# Mutating a nanobody against a cyanobacterial adhesin E-like protein

The target is a surface-adhesin protein E-like domain-containing protein from Cyanophyceae, possibly represented here by just one domain.

Target sequence: MLKRLTVVGITVVASALTIPAPAQAEVNLAYVDTNEDGINYYIDLDSITRSGDYVEYIQSANDQTQSWFTVDVMRGNCATGAMQFQLGREYNADGTQTSAYDTPGEITIVPLGSVGETMLNTACNN

The site spans strands and loops, mixing aromatic target residues (Tyr41, Trp68, Phe85, Tyr101) with acidic ones (Glu36, Asp37, Asp63, Asp72, Glu90, Glu106). The binder, a nanobody, meets it through its CDR2 and CDR3 loops.

Starting binder: QVQLVESGGGSVQAGGSLRLSCAASGSISSINYMGWFRQAPGKEREGVAALRTSSGTTYYADSVKGRFTVSLDNAKNTVYLQMNSLKPEDTALYYCAASESRFGFSLDKVFYKYWGQGTQVTVSA

Structure prediction before any mutation:
Amino acid sequence: MLKRLTVVGITVVASALTIPAPAQAEVNLAYVDTNEDGINYYIDLDSITRSGDYVEYIQSANDQTQSWFTVDVMRGNCATGAMQFQLGREYNADGTQTSAYDTPGEITIVPLGSVGETMLNTACNN
Amino acid sequence: QVQLVESGGGSVQAGGSLRLSCAASGSISSINYMGWFRQAPGKEREGVAALRTSSGTTYYADSVKGRFTVSLDNAKNTVYLQMNSLKPEDTALYYCAASESRFGFSLDKVFYKYWGQGTQVTVSA
């Protein structure tokens, strides 16, 4: 069972999304890993949906300064290890959006030992 | 606005070396990644090598690891691609690219907003 963590940037992430929903949901970001650049990666455990071999999930990233964060929609394949960025937003810590990416990325097989592998395994096992 | 100008392409025999250069100008303080992409005739543009400008961390496609080296000269705002042990499969139009993304997948073209004109690399058997 993944350990749930409350991260200061999580509140900003929830505010920055400001997406209307039928019911307000508590953001449940779990820390997953930190890459070689010091970028911290989180997964929204309540966002994980599975259909057959495919999962969709929301990931978030920040760095040690916590001056910015991302919210990204990812799609993965639990059988093949394939992963694809779907869309994402980047924000300053105050919630001001700085970038938007709405074009799905390349489908890639997550490298062994990568943050991407850990993220996909987390999504596939929840 | 960021402008990117590539140079250094040419023809070499297999096993040879080339060094590509990409001079960046304009609003470059917002650029978090610079990278090299390539496109062979009839193929999709693919990521080759990239670096994160703040840390110097480098990223490589599996097909070029150990043969290509990307580097940045901050004083000249110039990114380089040193290509060693070239193979005919490396023949392509090589593009320099830059991204404002703080996160981005460094070899995925959808995160790159700025592009150079391309420089041709031809490797003969």

Numbering runs sequentially along each chain, without an antibody scheme. All structures and binding effects here are computed, and none is measured. Each mutant is built on and compared with the reference, the best design so far.

## p.Arg102His

In CDR3, binder Arg102 rests against target Trp68 and hydrogen-bonds to Asn92 and, through its backbone, Glu90. Suppose someone claims that the histidine mutant binds better than the starting design. Do you agree?

The prediction agrees, and this mutant becomes the reference. His102 keeps the packing and backbone bond, and hydrogen-bonds to target Trp68 in place of Asn92. A ring probably suits this aromatic neighbour, outweighing the lost salt bridge between binder Lys109 and target Glu106.

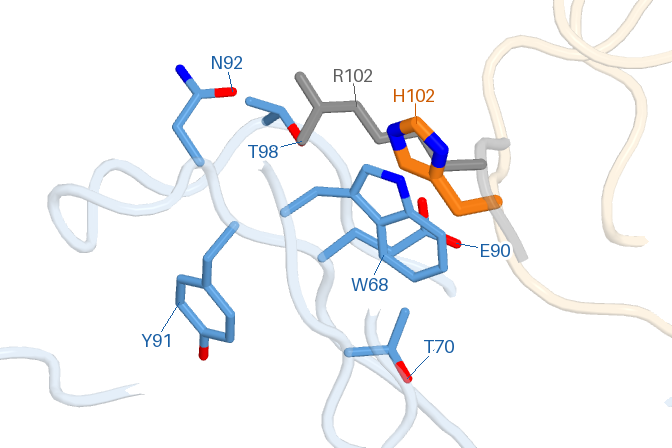
Binder p.Arg102His, old side chain gray and new orange, with target residues including Trp68, Glu90 and Asn92 in blue. Dashes in these pictures mark polar contacts in a single prediction; the discussion ignores those that don't recur across predictions.

## p.Phe103Arg

Binder Phe103 lies against target Asp72. With arginine there, does the binder become less sticky?

No, it is predicted to become stickier, and the mutation is kept. Arg103 forms salt bridges with target Asp72 and Glu90 and leans on Thr70 and Tyr101. The likely gain is a positive charge among carboxylates that phenylalanine cannot pair with.

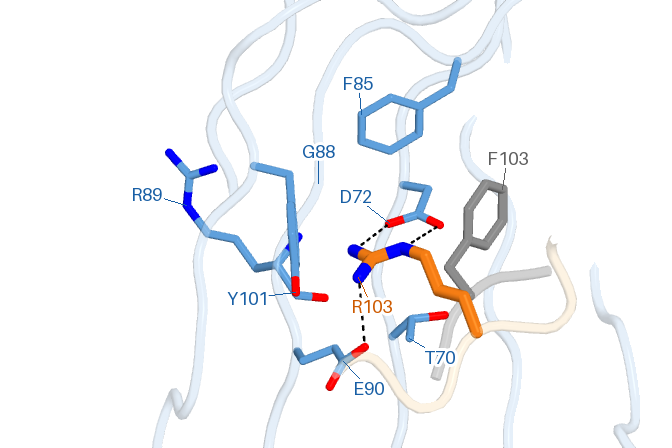
Binder p.Phe103Arg with target Thr70, Asp72, Glu90 and Tyr101.

## p.Val110Asp

In CDR3, binder Val110 nestles against the target loop at Thr103 and Gly105. Does aspartate weaken or strengthen the association?

It greatly weakens the modelled association, so valine stays. Asp110 only grazes the target. Aspartate is costly to strip of water, and the acidic surface may also repel it.

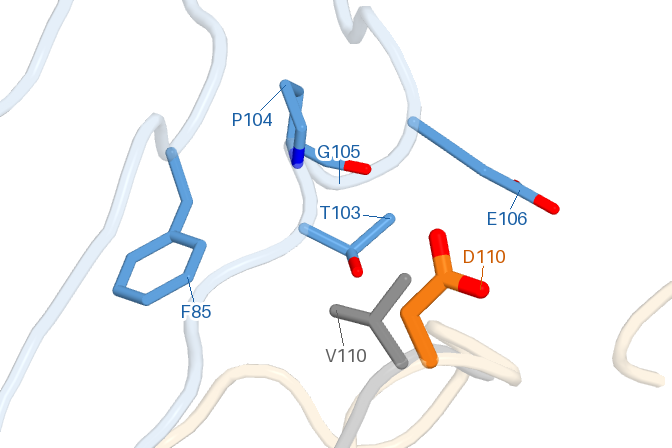
Binder p.Val110Asp with target Thr103, Pro104 and Gly105.

## p.Val110Gln

How would you characterise the effect of putting glutamine in place of binder Val110, beside target Thr103 and Gly105?

Strongly unfavourable: predicted binding suffers badly. Gln110 reaches target Phe85 and hydrogen-bonds to the Thr103 backbone, but packing against Gly105 disappears. Since glutamine is neutral, the loss of a compact nonpolar fit seems a better explanation than charge alone.

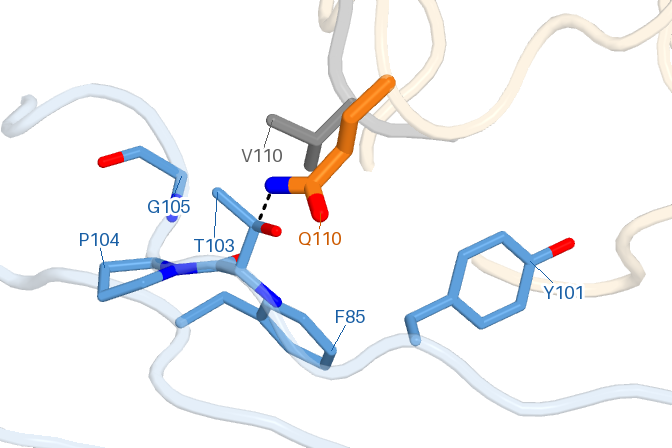
Binder p.Val110Gln with target Phe85, Thr103 and Gly105.

## p.His102Tyr

Binder His102 now touches target Trp68 and hydrogen-bonds to Glu90 through backbone and side chain. How does a tyrosine mutant stack up against the reference?

It is roughly level in predicted binding, and histidine stays. Tyr102 keeps the backbone bond, lies against target Trp68 and Glu90, and hydrogen-bonds to Asn92. Either polar ring apparently serves.

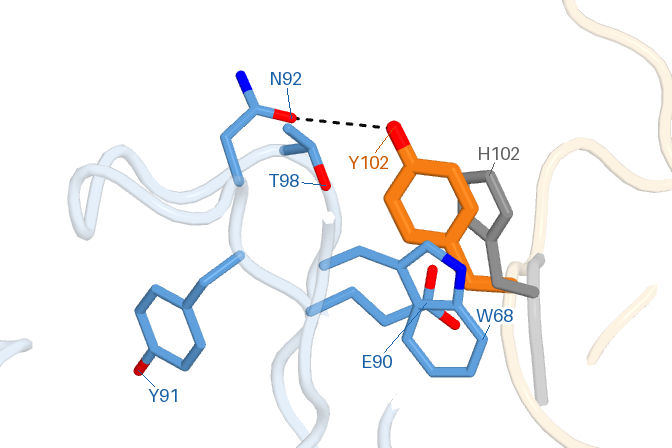
Binder p.His102Tyr with target Trp68, Glu90 and Asn92.

## p.Gly104Leu/p.Phe111Arg

In CDR3, the backbone of binder Gly104 hydrogen-bonds to target Tyr41, while binder Phe111 sits against target Phe85 and Tyr101. Would leucine and arginine, respectively, help or hurt?

They are predicted to hurt severely, and neither is kept. Leu104 finds no stable contact. Arg111 retains the packing and forms salt bridges with target Asp72 and Glu90, but binder Arg103 loses its bridge to Glu90. The arginines may compete, though this pair alone cannot apportion blame.

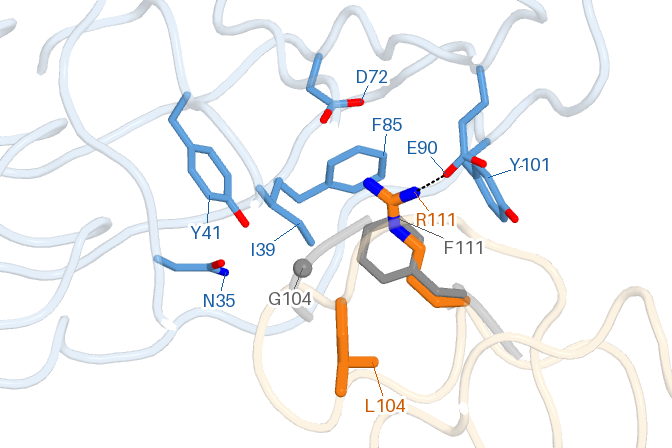
Binder p.Gly104Leu/p.Phe111Arg with target Tyr41, Asp72, Phe85, Glu90 and Tyr101.

## p.Phe111Tyr

Tyrosine adds a hydroxyl to binder Phe111, the ring touching target Phe85 and Tyr101. Would you agree that this mutant outbinds the reference?

The prediction disagrees: it binds far worse. Tyr111 touches the same partners, so the contacts do not explain a loss this large. Perhaps the hydroxyl is buried without a partner.

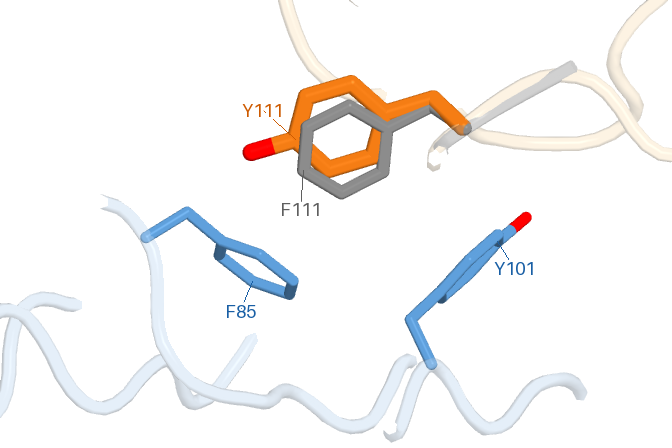
Binder p.Phe111Tyr with target Phe85 and Tyr101.

## p.Phe111Leu

If leucine replaces binder Phe111 against target Phe85 and Tyr101, is the binder less sticky?

Yes, it is expected to be less sticky. Leu111 still meets these rings, and costs less than tyrosine does. It plausibly preserves the nonpolar character while filling the space less well than phenylalanine.

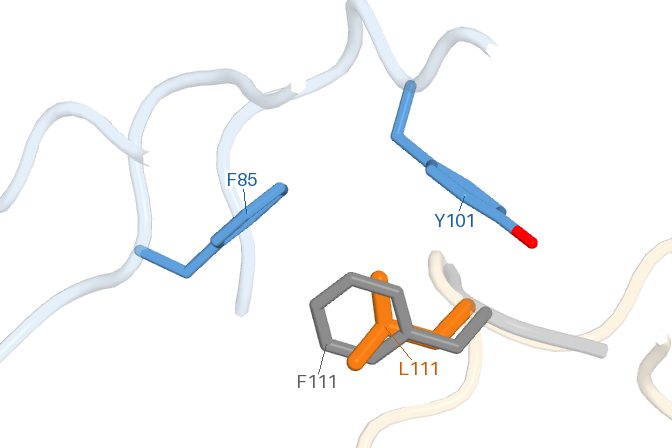
Binder p.Phe111Leu with target Phe85 and Tyr101.

## p.Val110Ser/p.Phe111Leu

Binder Val110 contacts target Thr103 and Gly105, and binder Phe111 contacts target Phe85 and Tyr101. Does changing them to serine and leucine weaken or strengthen the association?

It sharply weakens the computed association. Leu111 holds its partners, but Ser110 merely brushes the target loop. The drop exceeds that for leucine alone, suggesting that serine adds its own cost.

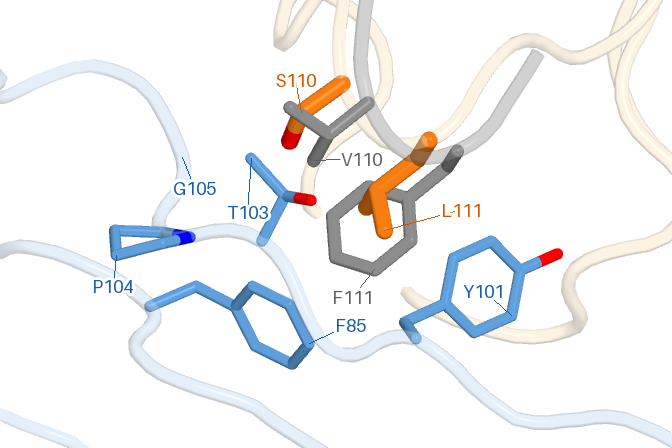
Binder p.Val110Ser/p.Phe111Leu with target Phe85, Tyr101, Thr103 and Gly105.

## p.Tyr59Arg

In CDR2, binder Tyr59 hydrogen-bonds to target Asp37. What is the effect of arginine here?

It is unfavourable for predicted binding, so tyrosine stays. Arg59 makes no lasting target contact. An opposite charge nearby does not guarantee a salt bridge, and tyrosine's stiffer side chain probably positions its donor better.

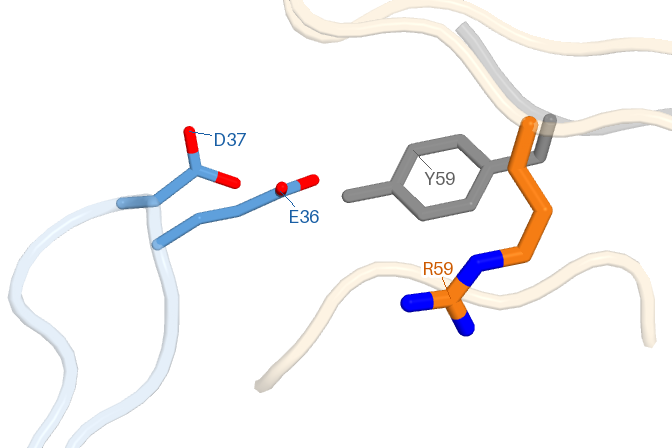
Binder p.Tyr59Arg with target Glu36 and Asp37.

## p.Phe111Glu

Glutamate replaces binder Phe111, the partner of target Phe85 and Tyr101. How does this mutant compare with the reference?

It falls far behind in modelled binding. Glu111 loses target Phe85 and scarcely reaches Tyr101. A carboxylate is presumably ill suited to an aromatic patch bordered by acids.

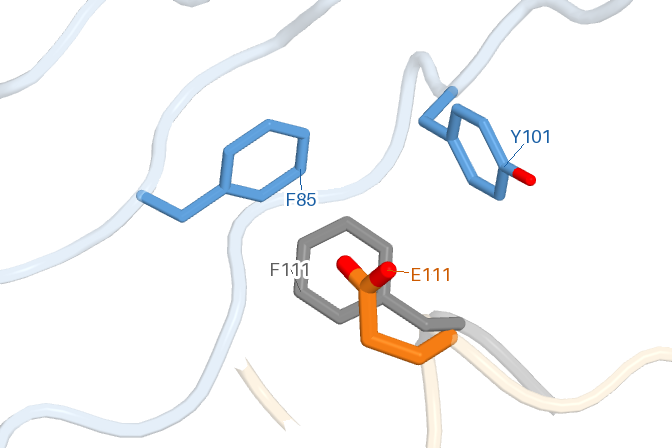
Binder p.Phe111Glu with target Phe85 and Tyr101.

## p.Gly104Ile

Binder Gly104 makes a backbone hydrogen bond to target Tyr41. Would isoleucine help or hurt?

It hurts the predicted interaction. Ile104 loses that bond and only skims target Asn35, Ile39 and Tyr41, while binder Ser101 loses its bond to target Glu90. A bulky residue may disturb a loop shape that glycine permits.

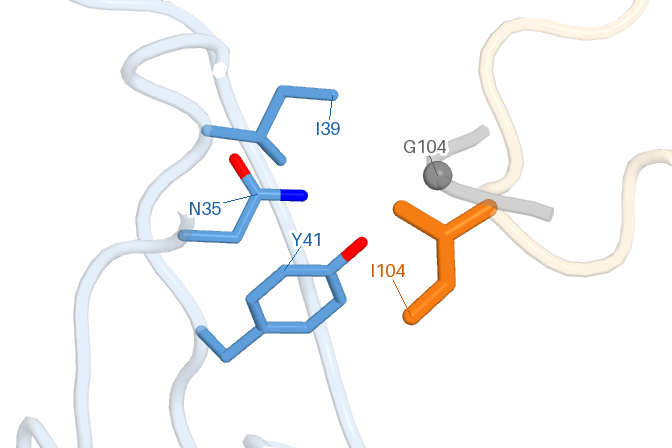
Binder p.Gly104Ile with target Asn35, Ile39 and Tyr41.

## p.Val110Ser

Serine alone replaces binder Val110, next to target Thr103 and Gly105. Is it fair to claim that this mutant binds better than the reference?

No, its computed binding is much worse. Ser110 makes only glancing contact with the loop. Together with aspartate and glutamine, it points to a need for nonpolar packing here.

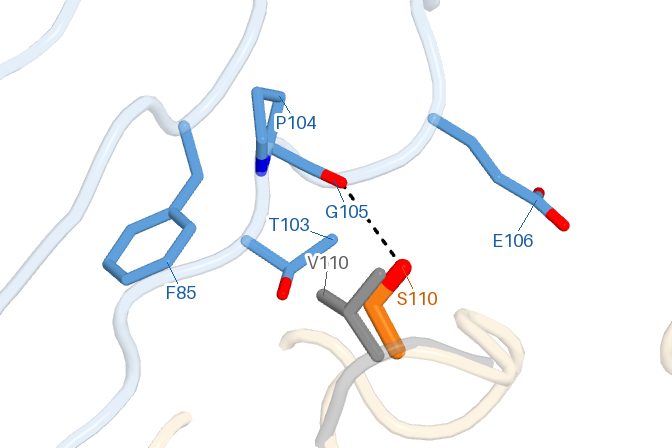
Binder p.Val110Ser with target Thr103, Pro104, Gly105 and Glu106.

## p.Gly104Leu

Leucine alone replaces binder Gly104, whose backbone bonds to target Tyr41. Does the binder lose stickiness?

Yes, it is predicted to be less sticky, and glycine stays. Leu104 has no settled partner, and binder His102 loses its side-chain bond to target Glu90, again suggesting a disturbed loop. The loss is smaller than with p.Gly104Leu/p.Phe111Arg, implying that Arg111 adds harm there.

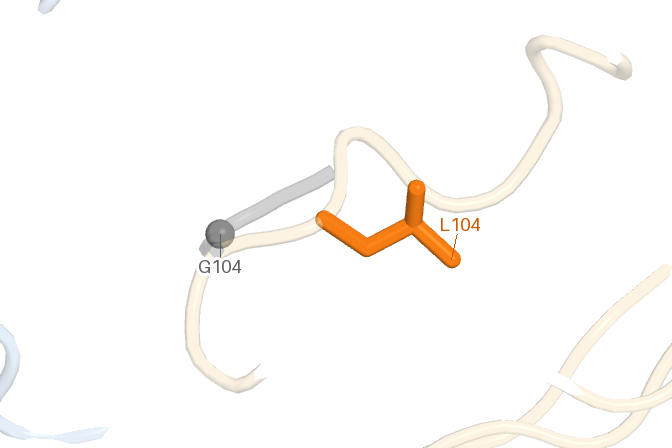
Binder p.Gly104Leu, the old binder laid onto the new pose, with no target residue near enough to draw.

## p.Arg52Tyr/p.Ser101Asn

Binder Arg52, in CDR2, touches target Asp37. Binder Ser101, in CDR3, hydrogen-bonds to target Glu90 and rests on target Tyr101. Do tyrosine and asparagine, respectively, weaken or strengthen the association?

They weaken it in the prediction. Tyr52 still touches target Asp37, but Asn101 hardly meets serine's partners, and binder His102 loses its backbone bond to target Glu90. Asparagine may fit poorly, although either mutation could be responsible.

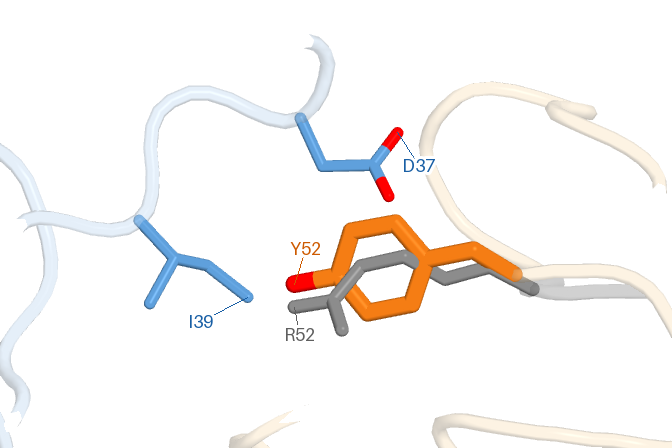
Binder p.Arg52Tyr with target Asp37 and Ile39.

## p.Thr57Tyr/p.Arg103Lys

Binder Thr57, in CDR2, touches target Glu36 and hydrogen-bonds to Asp37. Binder Arg103 pairs with target Asp72 and Glu90 and leans on Thr70 and Tyr101. How would you describe the effect of tyrosine and lysine, respectively?

Favourable: predicted binding improves, and this mutant becomes the reference. Tyr57 lies along target Glu36 and Asp37, hydrogen-bonding to Glu36. Lys103 keeps the salt bridges and presses against target Asp72 and Phe85. Binder Arg52 also gains a salt bridge to target Asp63, contact with Ile39 and a bond to the Asp37 backbone, while binder Gly104 releases target Tyr41. A better seated CDR2 may explain the gain, but neither mutation can be credited alone.

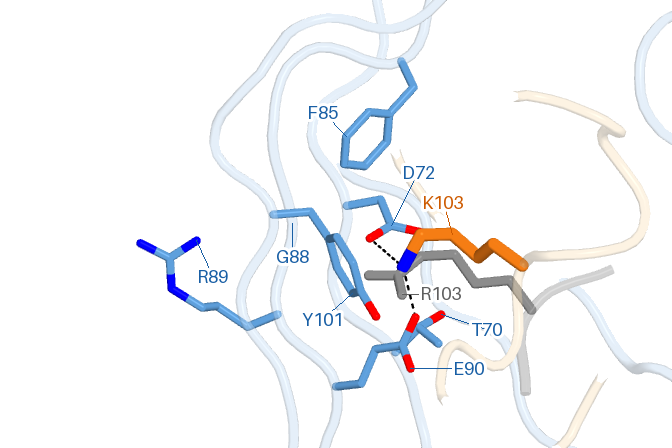
Binder p.Arg103Lys with target Asp72, Phe85 and Glu90.

## p.Ser101Leu/p.His102Lys

Binder Ser101 and His102 each hydrogen-bond to target Glu90, and touch target Tyr101 and Trp68, respectively. Where does a mutant with leucine and lysine in their places stand against the reference?

It is predicted to trail far behind. No reliable bound arrangement emerges, so contacts cannot explain the result. Losing the small hydroxyl residue, the ring or both may unseat CDR3.

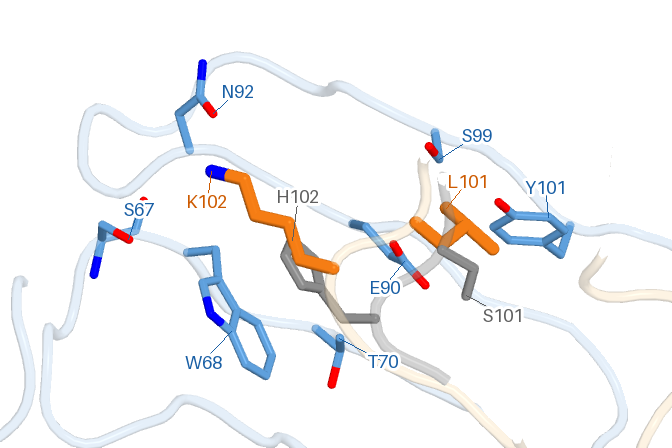
Binder p.Ser101Leu/p.His102Lys laid onto the reference's pose, with target Trp68, Glu90 and Tyr101.

## p.Ser101Asn/p.Lys103Arg

Binder Ser101 engages target Glu90 and Tyr101, while binder Lys103 pairs with target Asp72 and Glu90 and touches Phe85. Would asparagine at 101 and arginine at 103 help or hurt?

They hurt modelled binding, and neither is kept. Asn101 loses serine's hydrogen bond. Arg103 keeps the salt bridge to target Asp72 and bonds to the Arg89 backbone, but the bridge to Glu90 goes. Both Asn101 mutants fare worse, which casts suspicion on asparagine without isolating it.

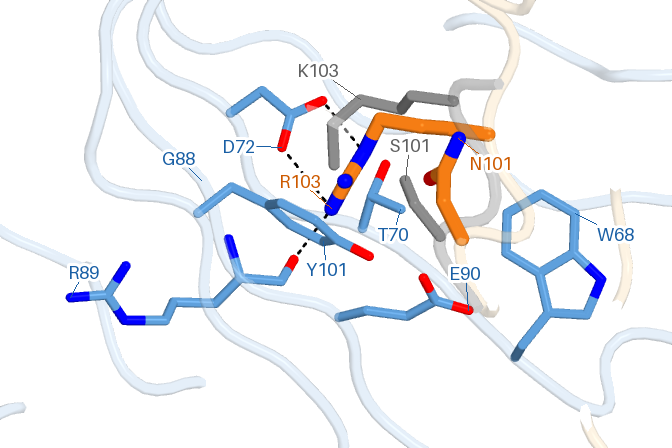
Binder p.Ser101Asn/p.Lys103Arg with target Asp72, Arg89, Glu90 and Tyr101.

## p.Thr57Tyr/p.Arg102His/p.Phe103Lys

The best design overall carries these mutations and is predicted to bind far better than the start, with a confidently modelled interface.

Final binder: QVQLVESGGGSVQAGGSLRLSCAASGSISSINYMGWFRQAPGKEREGVAALRTSSGYTYYADSVKGRFTVSLDNAKNTVYLQMNSLKPEDTALYYCAASESHKGFSLDKVFYKYWGQGTQVTVSA

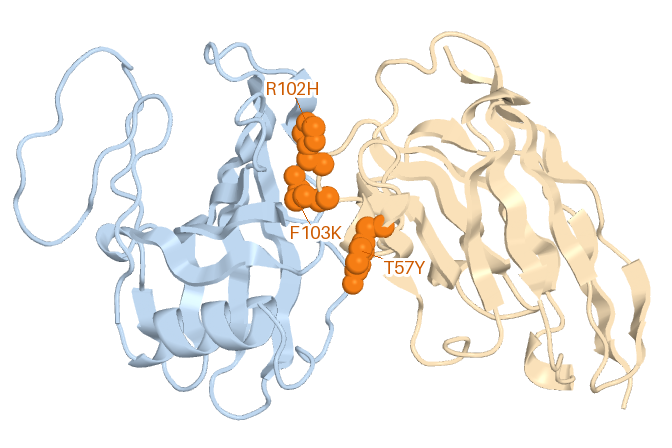
The final complex, target pale blue and binder pale orange, with side chains that differ from the start as orange spheres.

In CDR3, the predictions favor a positive residue at binder position 103, facing target Asp72 and Glu90, and a polar ring, histidine or tyrosine, at 102 beside target Trp68. They also favor binder Val110 against the target's Gly105 loop and binder Phe111 against target Phe85 and Tyr101. Small binder Ser101 appears worth keeping, though it is only ever changed alongside another residue.

In CDR2, they favor hydrogen-bond donors around target Glu36 and Asp37, supplied by binder Arg52, Ser55, Tyr57 and Tyr59. Of these, only Tyr59 is tested alone.

The predictions argue against bulk at binder position 104, arginine at 59, leucine at 111 and especially polar or charged residues at 110 and 111. This acidic target seems to reward positive charge only where it reaches a carboxylate without sacrificing the neighbouring nonpolar fit.